# Mutating an antibody against an archaeal heavy metal transporter

The starting design is an antibody Fv whose heavy-chain and light-chain loops sit against a helix and a neighbouring loop of an archaeal heavy metal transporter. The target sequence may represent just one domain of that protein. All structures and binding effects described here are computed, and none has been measured.

Target: MSVLELSYICIKSFILLIRMVKIEIKTKGMHCTSCEILVKDSLMEAGVDKVEASYKSGIISVDFDENKISKEDIIKIIKLEGYEIE

Starting design: VH: EVQLEQSGAELMKPGASVKISCKATGYTFTHNEIEWIKQRPGHSLEWIGEIDLDDGDTYYNEKVKGKVTFTADASSNTAYMQLSSLTSEDSAVYYCARMDEYGTYWGQGTTLTVSS VL: DIELTQSPATLSVTPGDSVSLSCRASQSVRFLFHWYQQKSHESPRLLIKYANQLDSGIPSRFSGSGSGTDFTLSINSVETEDFGVYFCQQFLRPPTTFGGGTKLDIK

Predicted complex (target, then binder):
């Protein structure tokens, strides 16, 4: 994709690109691979673009479009799975 | 391709100790853990616990506390399970396995017979 | 611990019959649930992952359904190589646990 194509993308399309976000959330309470699978499934069902989770570090890394889902919604899902946010 | 090769069958006396090995080859995506599973003749499978081959972290089923010790040799990618104070109830086939989000992969099993 | 209760304990069938095997969990295991086949003197073989996903290389006559607490393994038109013992597994919560097994025997 060329620089010119990005320049002619409408303001709405450009604003949508700016709202792509990656966050890392430190959590407590994941103890096994199954915990990773469940939280990844729940977040993907909620519409995030990518999830990585490690029970060893307690870190959940999420890529998402702020126009589709908020950080607050992501945290709510993690808490509903039973994990504490640090 | 993930493959698990276990040590051979063991015939032991009550009160002895035995050490069973499981050498892992191949690559897994996310975790380098070895699961240990017991199966007595005519019975279901019983999870004993796991060891992480990278850092040596262990997790034991509460039902086997004091009976079982896991160790690992990271350089050879080999897990070991030691059973102590053997009784006839320890007679079983013991499997090592890898279980990741894409599937489960099992060793061939090691038969332990404890007989006086 | 989450208990898995399999039924029936033994199922005697003729090749060509279609069968269903049941596994019931003492509490919800959601979709963190596998089915295995074990033949005499062999390691367990993964058949169905995550309640309903056929593992690679498993014949399409096998299928899985259910979620939460009630799970079913179906075999459409049993073949002679299907006789053996079938186990279910939950891995939602440690310790991972297995059902008592259903033995599929020739009639």
């Amino acid at each position: 994709m060329s620089v010119l194509e990005l320049s002619y993308i409408c303001i709405k399309s450009f604003i949508l690109l700016i709202r792509m976000v990656k966050i890392e959330i430190k959590t407590k309470g994941m103890h096994c691979t199954s915990c990773e699978i469940l939280v990844k499934d729940s977040l993907m069902e909620a519409g995030v673009d990518k999830v990585e989770a490690s029970y060893k570090s307690g870190i959940i890394s999420v890529d998402f479009d702020e126009n589709k889902i908020s950080k607050e919604d992501i945290i709510k899902i993690i808490k509903l799975e039973g994990y504490e946010i640090e | 391709e993930v493959q698990l090769e276990q040590s051979g069958a063991e015939l032991m006396k009550p009160g002895a100790s035995v050490k069973i090995s499981c050498k892992a080859t191949g690559y897994t995506f996310t975790h380098n853990e070895i699961e240990w599973i017991k199966q007595r003749p005519g019975h279901s499978l019983e999870w004993i616990g796991e060891i992480d081959l990278d850092d040596g972290d262990t997790y034991y089923n509460e039902k086997v506390k004091g009976k079982v010790t896991f160790t690992a040799d990271a350089s050879s990618n080999t897990a070991y399970m030691q059973l102590s104070s053997l009784t006839s109830e320890d007679s079983a086939v013991y499997y090592c396995a890898r279980m990741d989000e894409y599937g489960t992969y099992w060793g061939q099993g090691t038969t332990l017979t404890v007989s006086s | 611990d989450i208990e898995l209760t399999q039924s029936p304990a033994t199922l005697s069938v003729t090749p060509g019959d279609s069968v269903s095997l049941s596994c019931r969990a003492s509490q919800s295991v959601r979709f963190l649930f596998h089915w295995y086949q074990q033949k005499s003197h062999e390691s367990p073989r993964l058949l169905i992952k995550y309640a309903n996903q056929l593992d690679s290389g498993i014949p399409s006559r096998f299928s899985g359904s259910g979620s939460g607490t009630d799970f079913t393994l179906s075999i459409n038109s049993v073949e002679t190589e299907d006789f053996g013992v079938y186990f279910c597994q939950q891995f939602l919560r440690p310790p991972t646990t297995f059902g008592g097994g259903t033995k599929l025997d020739i009639k």

Residues are numbered sequentially along each chain, without a standard antibody scheme. The light chain covers the target's helix around Ser34, Ile37 and Leu38. The heavy chain reaches Thr33, Glu36 and Lys40 on that helix and Tyr55 and Lys56 in the loop. Each mutant is compared with its parent, the best design up to that point.

## Light-chain Phe31Asp

Light-chain Phe31, in CDR-L1, rests against Ile37, Leu38 and Asp41 of the target. Replacing it with aspartate is predicted to impair binding.

The mutant has no reliable pose, so its contacts are unknown. Aspartate probably covers the aliphatic side chains poorly, and it would bring a negative charge close to the target's Asp41.

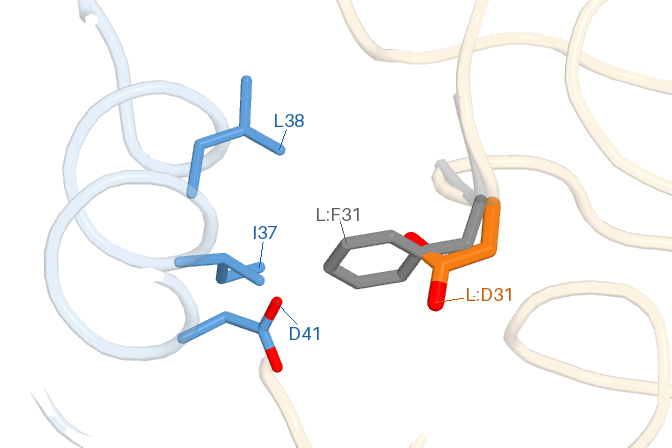
Light-chain Phe31Asp, laid onto the parent's pose beside target Ile37, Leu38 and Asp41, with the old side chain in gray, the new one in orange and target residues in blue. The close-ups each come from a single predicted structure, whose polar contacts are dashed; the description keeps to bonds found in a majority of the models.

## Heavy-chain Asp55Asn + Glu101Asn + light-chain Arg30Lys

Heavy-chain Asp55 forms a salt bridge with the target's Lys56, while heavy-chain Glu101 pairs with Lys40 and lies against Ile37. Light-chain Arg30 pairs with the target's Glu81 and touches Leu38. Together, the mutations are predicted to impair binding.

The model cannot place this mutant with confidence. Asparagine lacks the charge that complements a lysine, and lysine keeps arginine's charge with a shorter reach. Weakened ion pairing is a plausible cause, though no single mutation can be blamed.

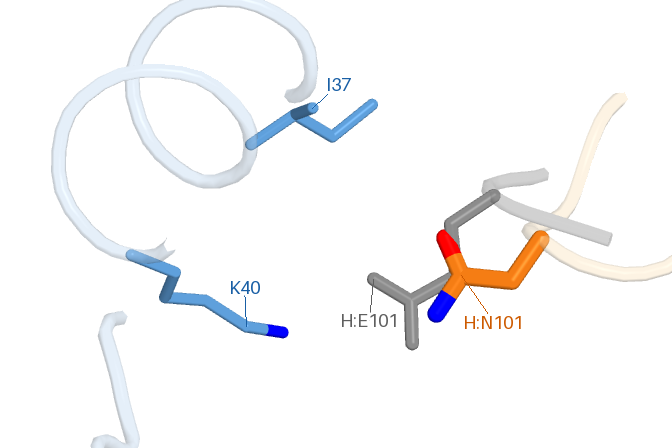
Heavy-chain Glu101Asn, laid onto the parent's pose, with target Ile37 and Lys40.

## Heavy-chain Asp52Gln + Asp55Ser

Both of these CDR-H2 aspartates form salt bridges with the target's Lys56. The prediction for the double mutant is impaired binding.

No dependable pose emerges. Glutamine and serine can make hydrogen bonds but are neutral, which suggests that polarity alone cannot replace negative charge around this lysine.

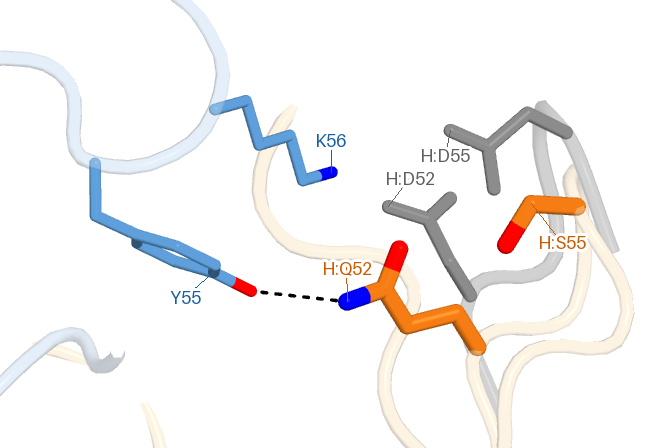
Heavy-chain Asp52Gln + Asp55Ser, with target Tyr55 and Lys56.

## Heavy-chain Glu33Val + Glu101Trp + light-chain Tyr50Met

Heavy-chain Glu33 hydrogen-bonds to the target's Tyr55. Heavy-chain Glu101 pairs with Lys40, and both it and light-chain Tyr50 lie against Ile37. This combination is predicted to impair binding.

The mutant's placement is too uncertain to assign contacts. Tryptophan cannot form the salt bridge and may crowd the helix, but the valine or the methionine could also be responsible.

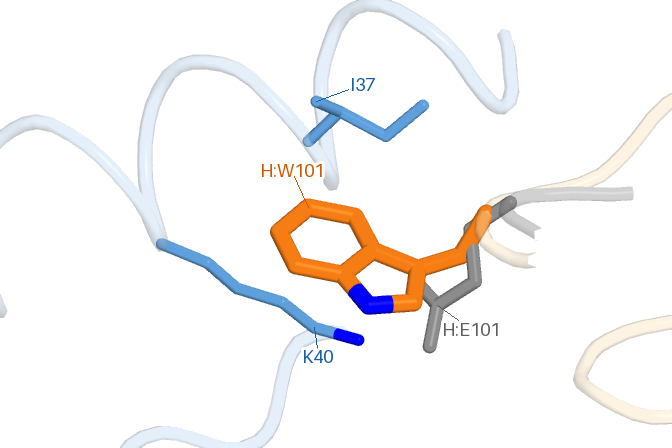
Heavy-chain Glu101Trp, with target Ile37 and Lys40.

## Heavy-chain Asp52Asn + light-chain Phe31Trp

In the parent, heavy-chain Asp52 pairs with the target's Lys56, and light-chain Phe31 covers Ile37, Leu38 and Asp41. Changing both is predicted to impair binding.

Again the pose is unresolved. Asparagine keeps the shape of aspartate without its charge, and tryptophan is aromatic but larger than phenylalanine. Lost charge, excess bulk or both could account for the result. The starting design remains the parent.

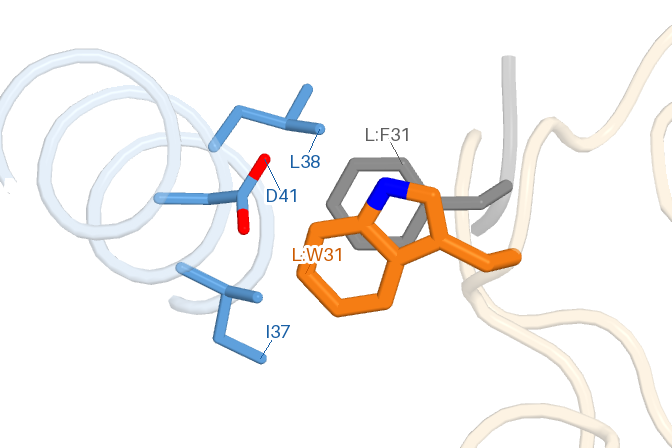
Light-chain Phe31Trp, with target Ile37, Leu38 and Asp41.

## Heavy-chain Thr30Lys + Leu53Ile + Met99Arg

Heavy-chain Thr30, Leu53 and Met99 lie in CDR-H1, CDR-H2 and CDR-H3 respectively, and none has a persistent contact with the target. The triple mutant is predicted to improve binding and becomes the parent.

Lys30 now hydrogen-bonds to the backbone of the target's Ala53, in a strand, while Ile53 and Arg99 of the heavy chain form no lasting contacts. Elsewhere, heavy-chain Glu101 loses its packing against Ile37, and light-chain Leu92 loses Leu38. Lysine's longer reach is the most visible explanation for the gain, although the other mutations could act by shaping their loops.

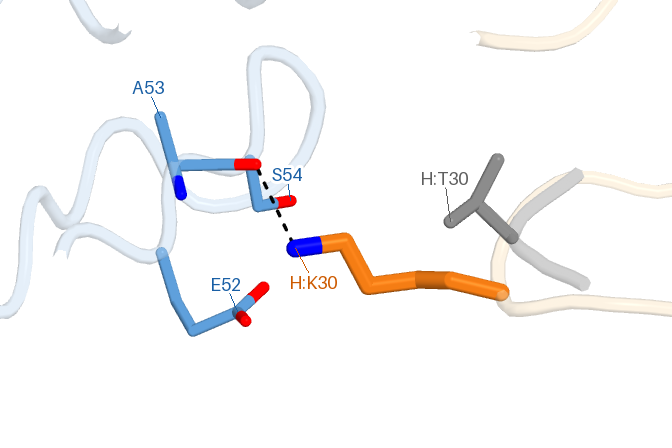
Heavy-chain Thr30Lys, with target Glu52, Ala53 and Ser54.

## Heavy-chain Phe29Tyr + Thr104Val

Neither Phe29 in CDR-H1 nor Thr104 in CDR-H3 touches the target consistently. With both replaced, binding is predicted to improve, and the pair is carried forward.

The added hydroxyl lets Tyr29 hydrogen-bond to the target's Glu52, whereas Val104 has no regular contact. The new bond may help, but its contribution cannot be separated from any effect of valine within the antibody.

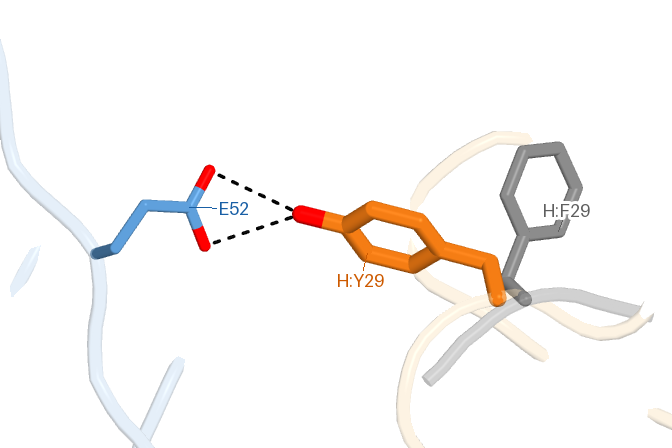
Heavy-chain Phe29Tyr, with target Glu52.

## Heavy-chain Glu33Ala

Heavy-chain Glu33 accepts a hydrogen bond from the target's Tyr55. Shortening it to alanine is predicted to impair binding.

Ala33 keeps no stable contact with the target. The mutation removes both the bond and most of the side chain, so the cost could come from either lost polarity or an unfilled space.

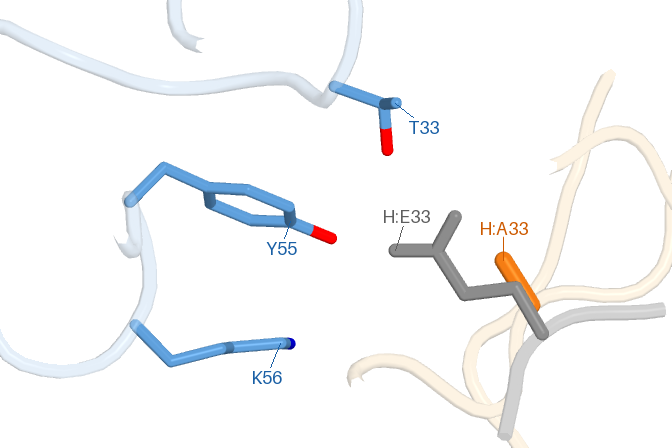
Heavy-chain Glu33Ala, with target Thr33, Tyr55 and Lys56.

## Heavy-chain His31Tyr

In the current parent, heavy-chain His31 hydrogen-bonds to the target's Glu36 and nestles against Glu36, Tyr55 and Lys56. Tyrosine here is predicted to impair binding severely.

Tyr31 packs only against the target's Thr33. A salt bridge that heavy-chain Asp57 makes with Lys56 in the parent also disappears. Histidine's compact, hydrogen-bonding ring appears to fit between helix and loop in a way that the longer tyrosine cannot.

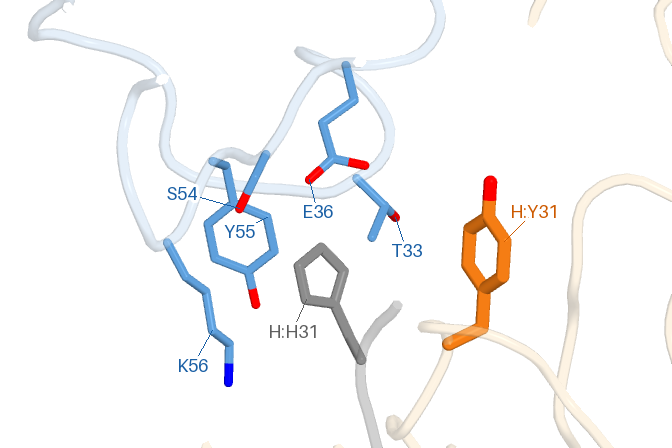
Heavy-chain His31Tyr, with target Thr33, Glu36, Tyr55 and Lys56.

## Heavy-chain Lys30Tyr

In this parent, heavy-chain Lys30 forms salt bridges with the target's Glu36 and Glu52 as well as bonding to the Ala53 backbone. The tyrosine mutant is predicted to impair binding.

Tyr30 lies against the target's Thr33 instead, and heavy-chain His31 gains contact with Thr33 while losing Lys56. A neutral ring seems a poor substitute for a flexible, positive side chain among these glutamates.

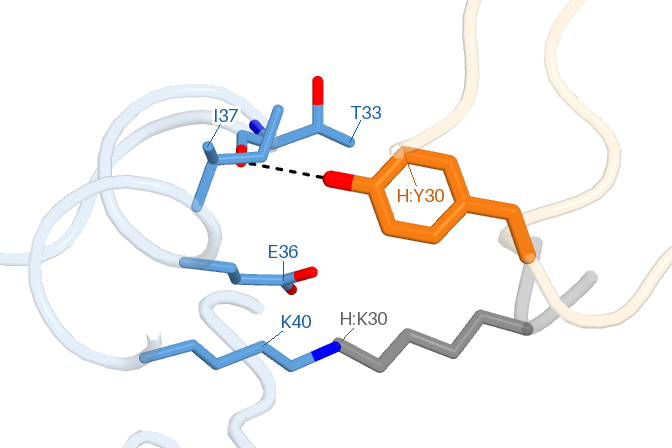
Heavy-chain Lys30Tyr, with the parent laid onto the mutant's pose, near target Thr33, Glu36, Ile37 and Lys40.

## Heavy-chain Glu33Leu

The parent still has glutamate at heavy-chain position 33, hydrogen-bonded to the target's Tyr55. Leucine is predicted to improve binding, and this mutant becomes the parent.

Leu33 only grazes the target's Thr33 and Tyr55, while heavy-chain His31 gains packing against Thr33. The hydrogen bond is evidently dispensable in the model. Leucine may fill space that alanine leaves empty while avoiding the cost of partly burying a charge, though such light contacts do not fully explain the gain.

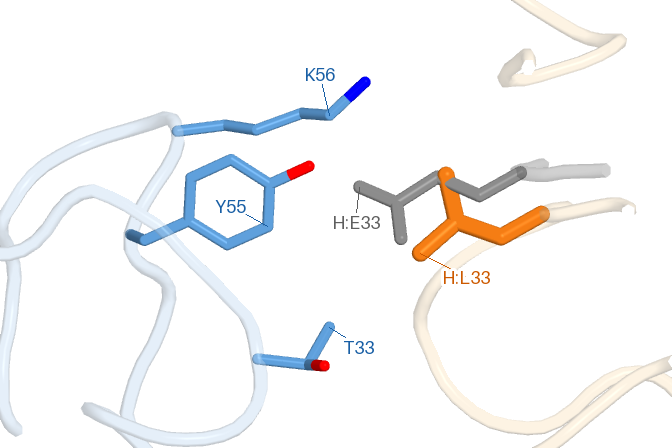
Heavy-chain Glu33Leu, with target Thr33, Tyr55 and Lys56.

## Heavy-chain Tyr29Phe + light-chain Leu32Phe + Phe91Asp

Heavy-chain Tyr29 now just brushes the target's Lys40. Light-chain Leu32 sits against Ser34, Ile37 and Leu38, and light-chain Phe91 makes a backbone hydrogen bond with Ser34. A large impairment of binding is predicted for this combination.

Heavy-chain Phe29 has no lasting contact. In the light chain, Phe32 and Asp91 keep their predecessors' partners, and Pro94 gains contact with the target's Cys32. However, light-chain Arg30 loses Leu38, and light-chain Phe31 loses both Ile37 and Leu38. The larger ring at position 32 may push its neighbours off the helix, but the new charge or the missing hydroxyl could also contribute.

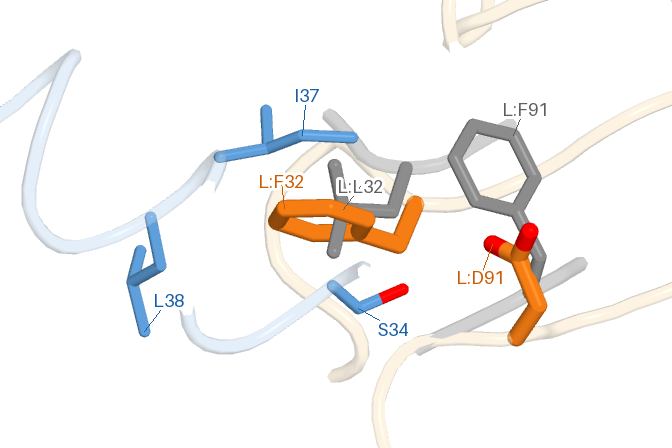
Light-chain Leu32Phe + Phe91Asp, with target Ser34, Ile37 and Leu38.

## Light-chain Phe91Glu

Light-chain Phe91, in CDR-L3, meets the target through its backbone hydrogen bond with Ser34. Glutamate in its place is predicted to impair binding.

Glu91 makes only glancing contact with the target's Ser34 and Ile37. The backbone bond passes to light-chain Leu92, and heavy-chain His31 loses its packing against Thr33. Phenylalanine may support the local fit in a way that an acid does not, which would also be consistent with the Asp91 combination, even though that mutant keeps the bond.

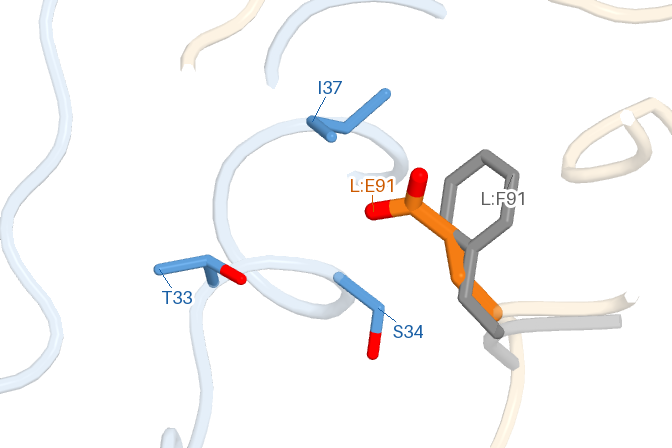
Light-chain Phe91Glu, with target Thr33, Ser34 and Ile37.

## Light-chain Pro94Phe

Light-chain Pro94, also in CDR-L3, has no consistent target contact in the parent. Phenylalanine leaves predicted binding essentially unchanged, so the parent keeps its proline.

The new ring does reach the target's Cys32. Any benefit from that contact may be too small to matter, or may be offset by losing proline's restraint on the loop.

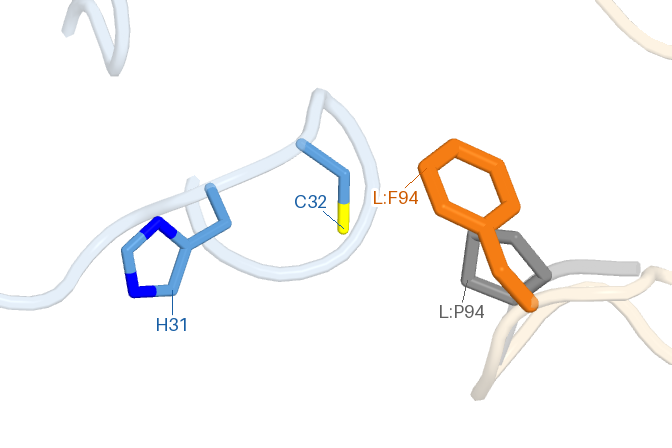
Light-chain Pro94Phe, with the target's His31 and Cys32.

## Heavy-chain Lys30Thr + His31Asn

Heavy-chain Lys30 pairs with the target's Glu36 and bonds to the Ala53 backbone. Heavy-chain His31 also bonds to Glu36 and packs among Thr33, Glu36, Tyr55 and Lys56. Replacing both is predicted to impair binding sharply.

Thr30 has no persistent contact, and Asn31 scarcely reaches the target's Thr33. The shorter side chains apparently give up CDR-H1's hold on Glu36 and its surroundings, although their separate costs are unknown.

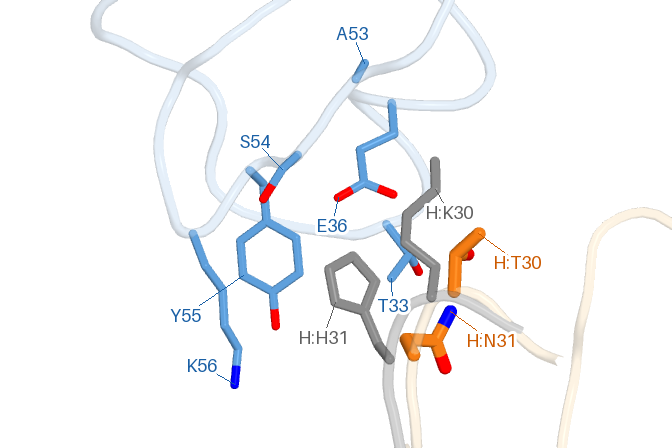
Heavy-chain Lys30Thr + His31Asn, with target Thr33, Glu36, Ala53, Tyr55 and Lys56.

## Heavy-chain His31Lys + Leu33Asp

Heavy-chain His31 spans the target's helix and loop while bonding to Glu36, and heavy-chain Leu33 lightly touches Thr33 and Tyr55. This pair of mutations is predicted to impair binding greatly.

No trustworthy pose is found. Lysine could in principle pair with the target's Glu36, but it lacks histidine's flat ring and would lie near Lys56. Aspartate restores a charge where leucine is favored. Either change could be the main cause.

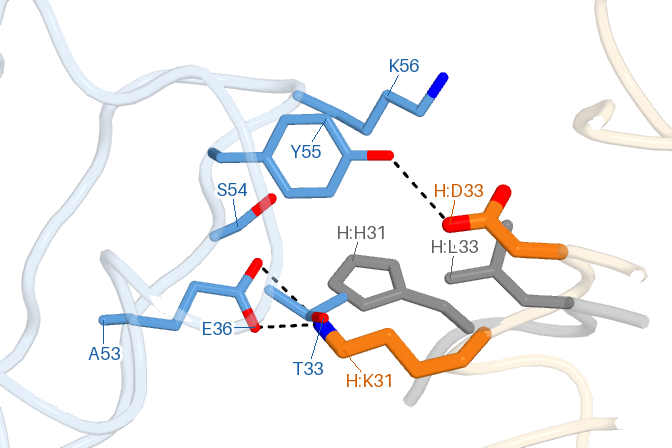
Heavy-chain His31Lys + Leu33Asp, with target Thr33, Glu36, Tyr55 and Lys56.

## The final design and what the target favors

The best design is the parent established by Glu33Leu. It carries heavy-chain Phe29Tyr + Thr30Lys + Glu33Leu + Leu53Ile + Met99Arg + Thr104Val, with the light chain unchanged. Its predicted binding is greatly improved over the start, and the modelled interface is moderately confident.

Final design: VH: EVQLEQSGAELMKPGASVKISCKATGYTYKHNLIEWIKQRPGHSLEWIGEIDIDDGDTYYNEKVKGKVTFTADASSNTAYMQLSSLTSEDSAVYYCARRDEYGVYWGQGTTLTVSS VL: DIELTQSPATLSVTPGDSVSLSCRASQSVRFLFHWYQQKSHESPRLLIKYANQLDSGIPSRFSGSGSGTDFTLSINSVETEDFGVYFCQQFLRPPTTFGGGTKLDIK

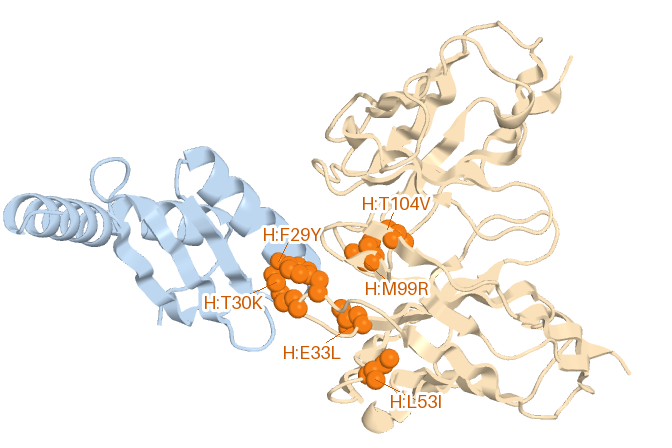
The final complex, with the target in pale blue, the antibody in pale orange and side chains that differ from the start as orange spheres.

The predictions favor a CDR-H1 that engages the target's Glu36. Heavy-chain position 30 suits a long, positive lysine that also reaches the Ala53 backbone, and position 31 suits histidine, fitted between helix and loop. At heavy-chain position 33, leucine is preferred to glutamate, and glutamate to alanine.

The modelled interface also matches the target's charges. Heavy-chain Asp52, Asp55 and Asp57 surround Lys56, heavy-chain Glu101 meets Lys40, and light-chain Arg30 meets Glu81. Mutants that neutralize Asp52, Asp55 or Glu101 fare worse, although each carries more than one mutation.

Over the target's Ser34, Ile37 and Leu38, the predictions favor keeping the hydrophobic and aromatic surface of light-chain Phe31, Leu32 and Tyr50, with Phe91 alongside. They argue against acids at light-chain positions 31 and 91, against tyrosine at heavy-chain positions 30 and 31 and, more tentatively, against extra bulk on this helix.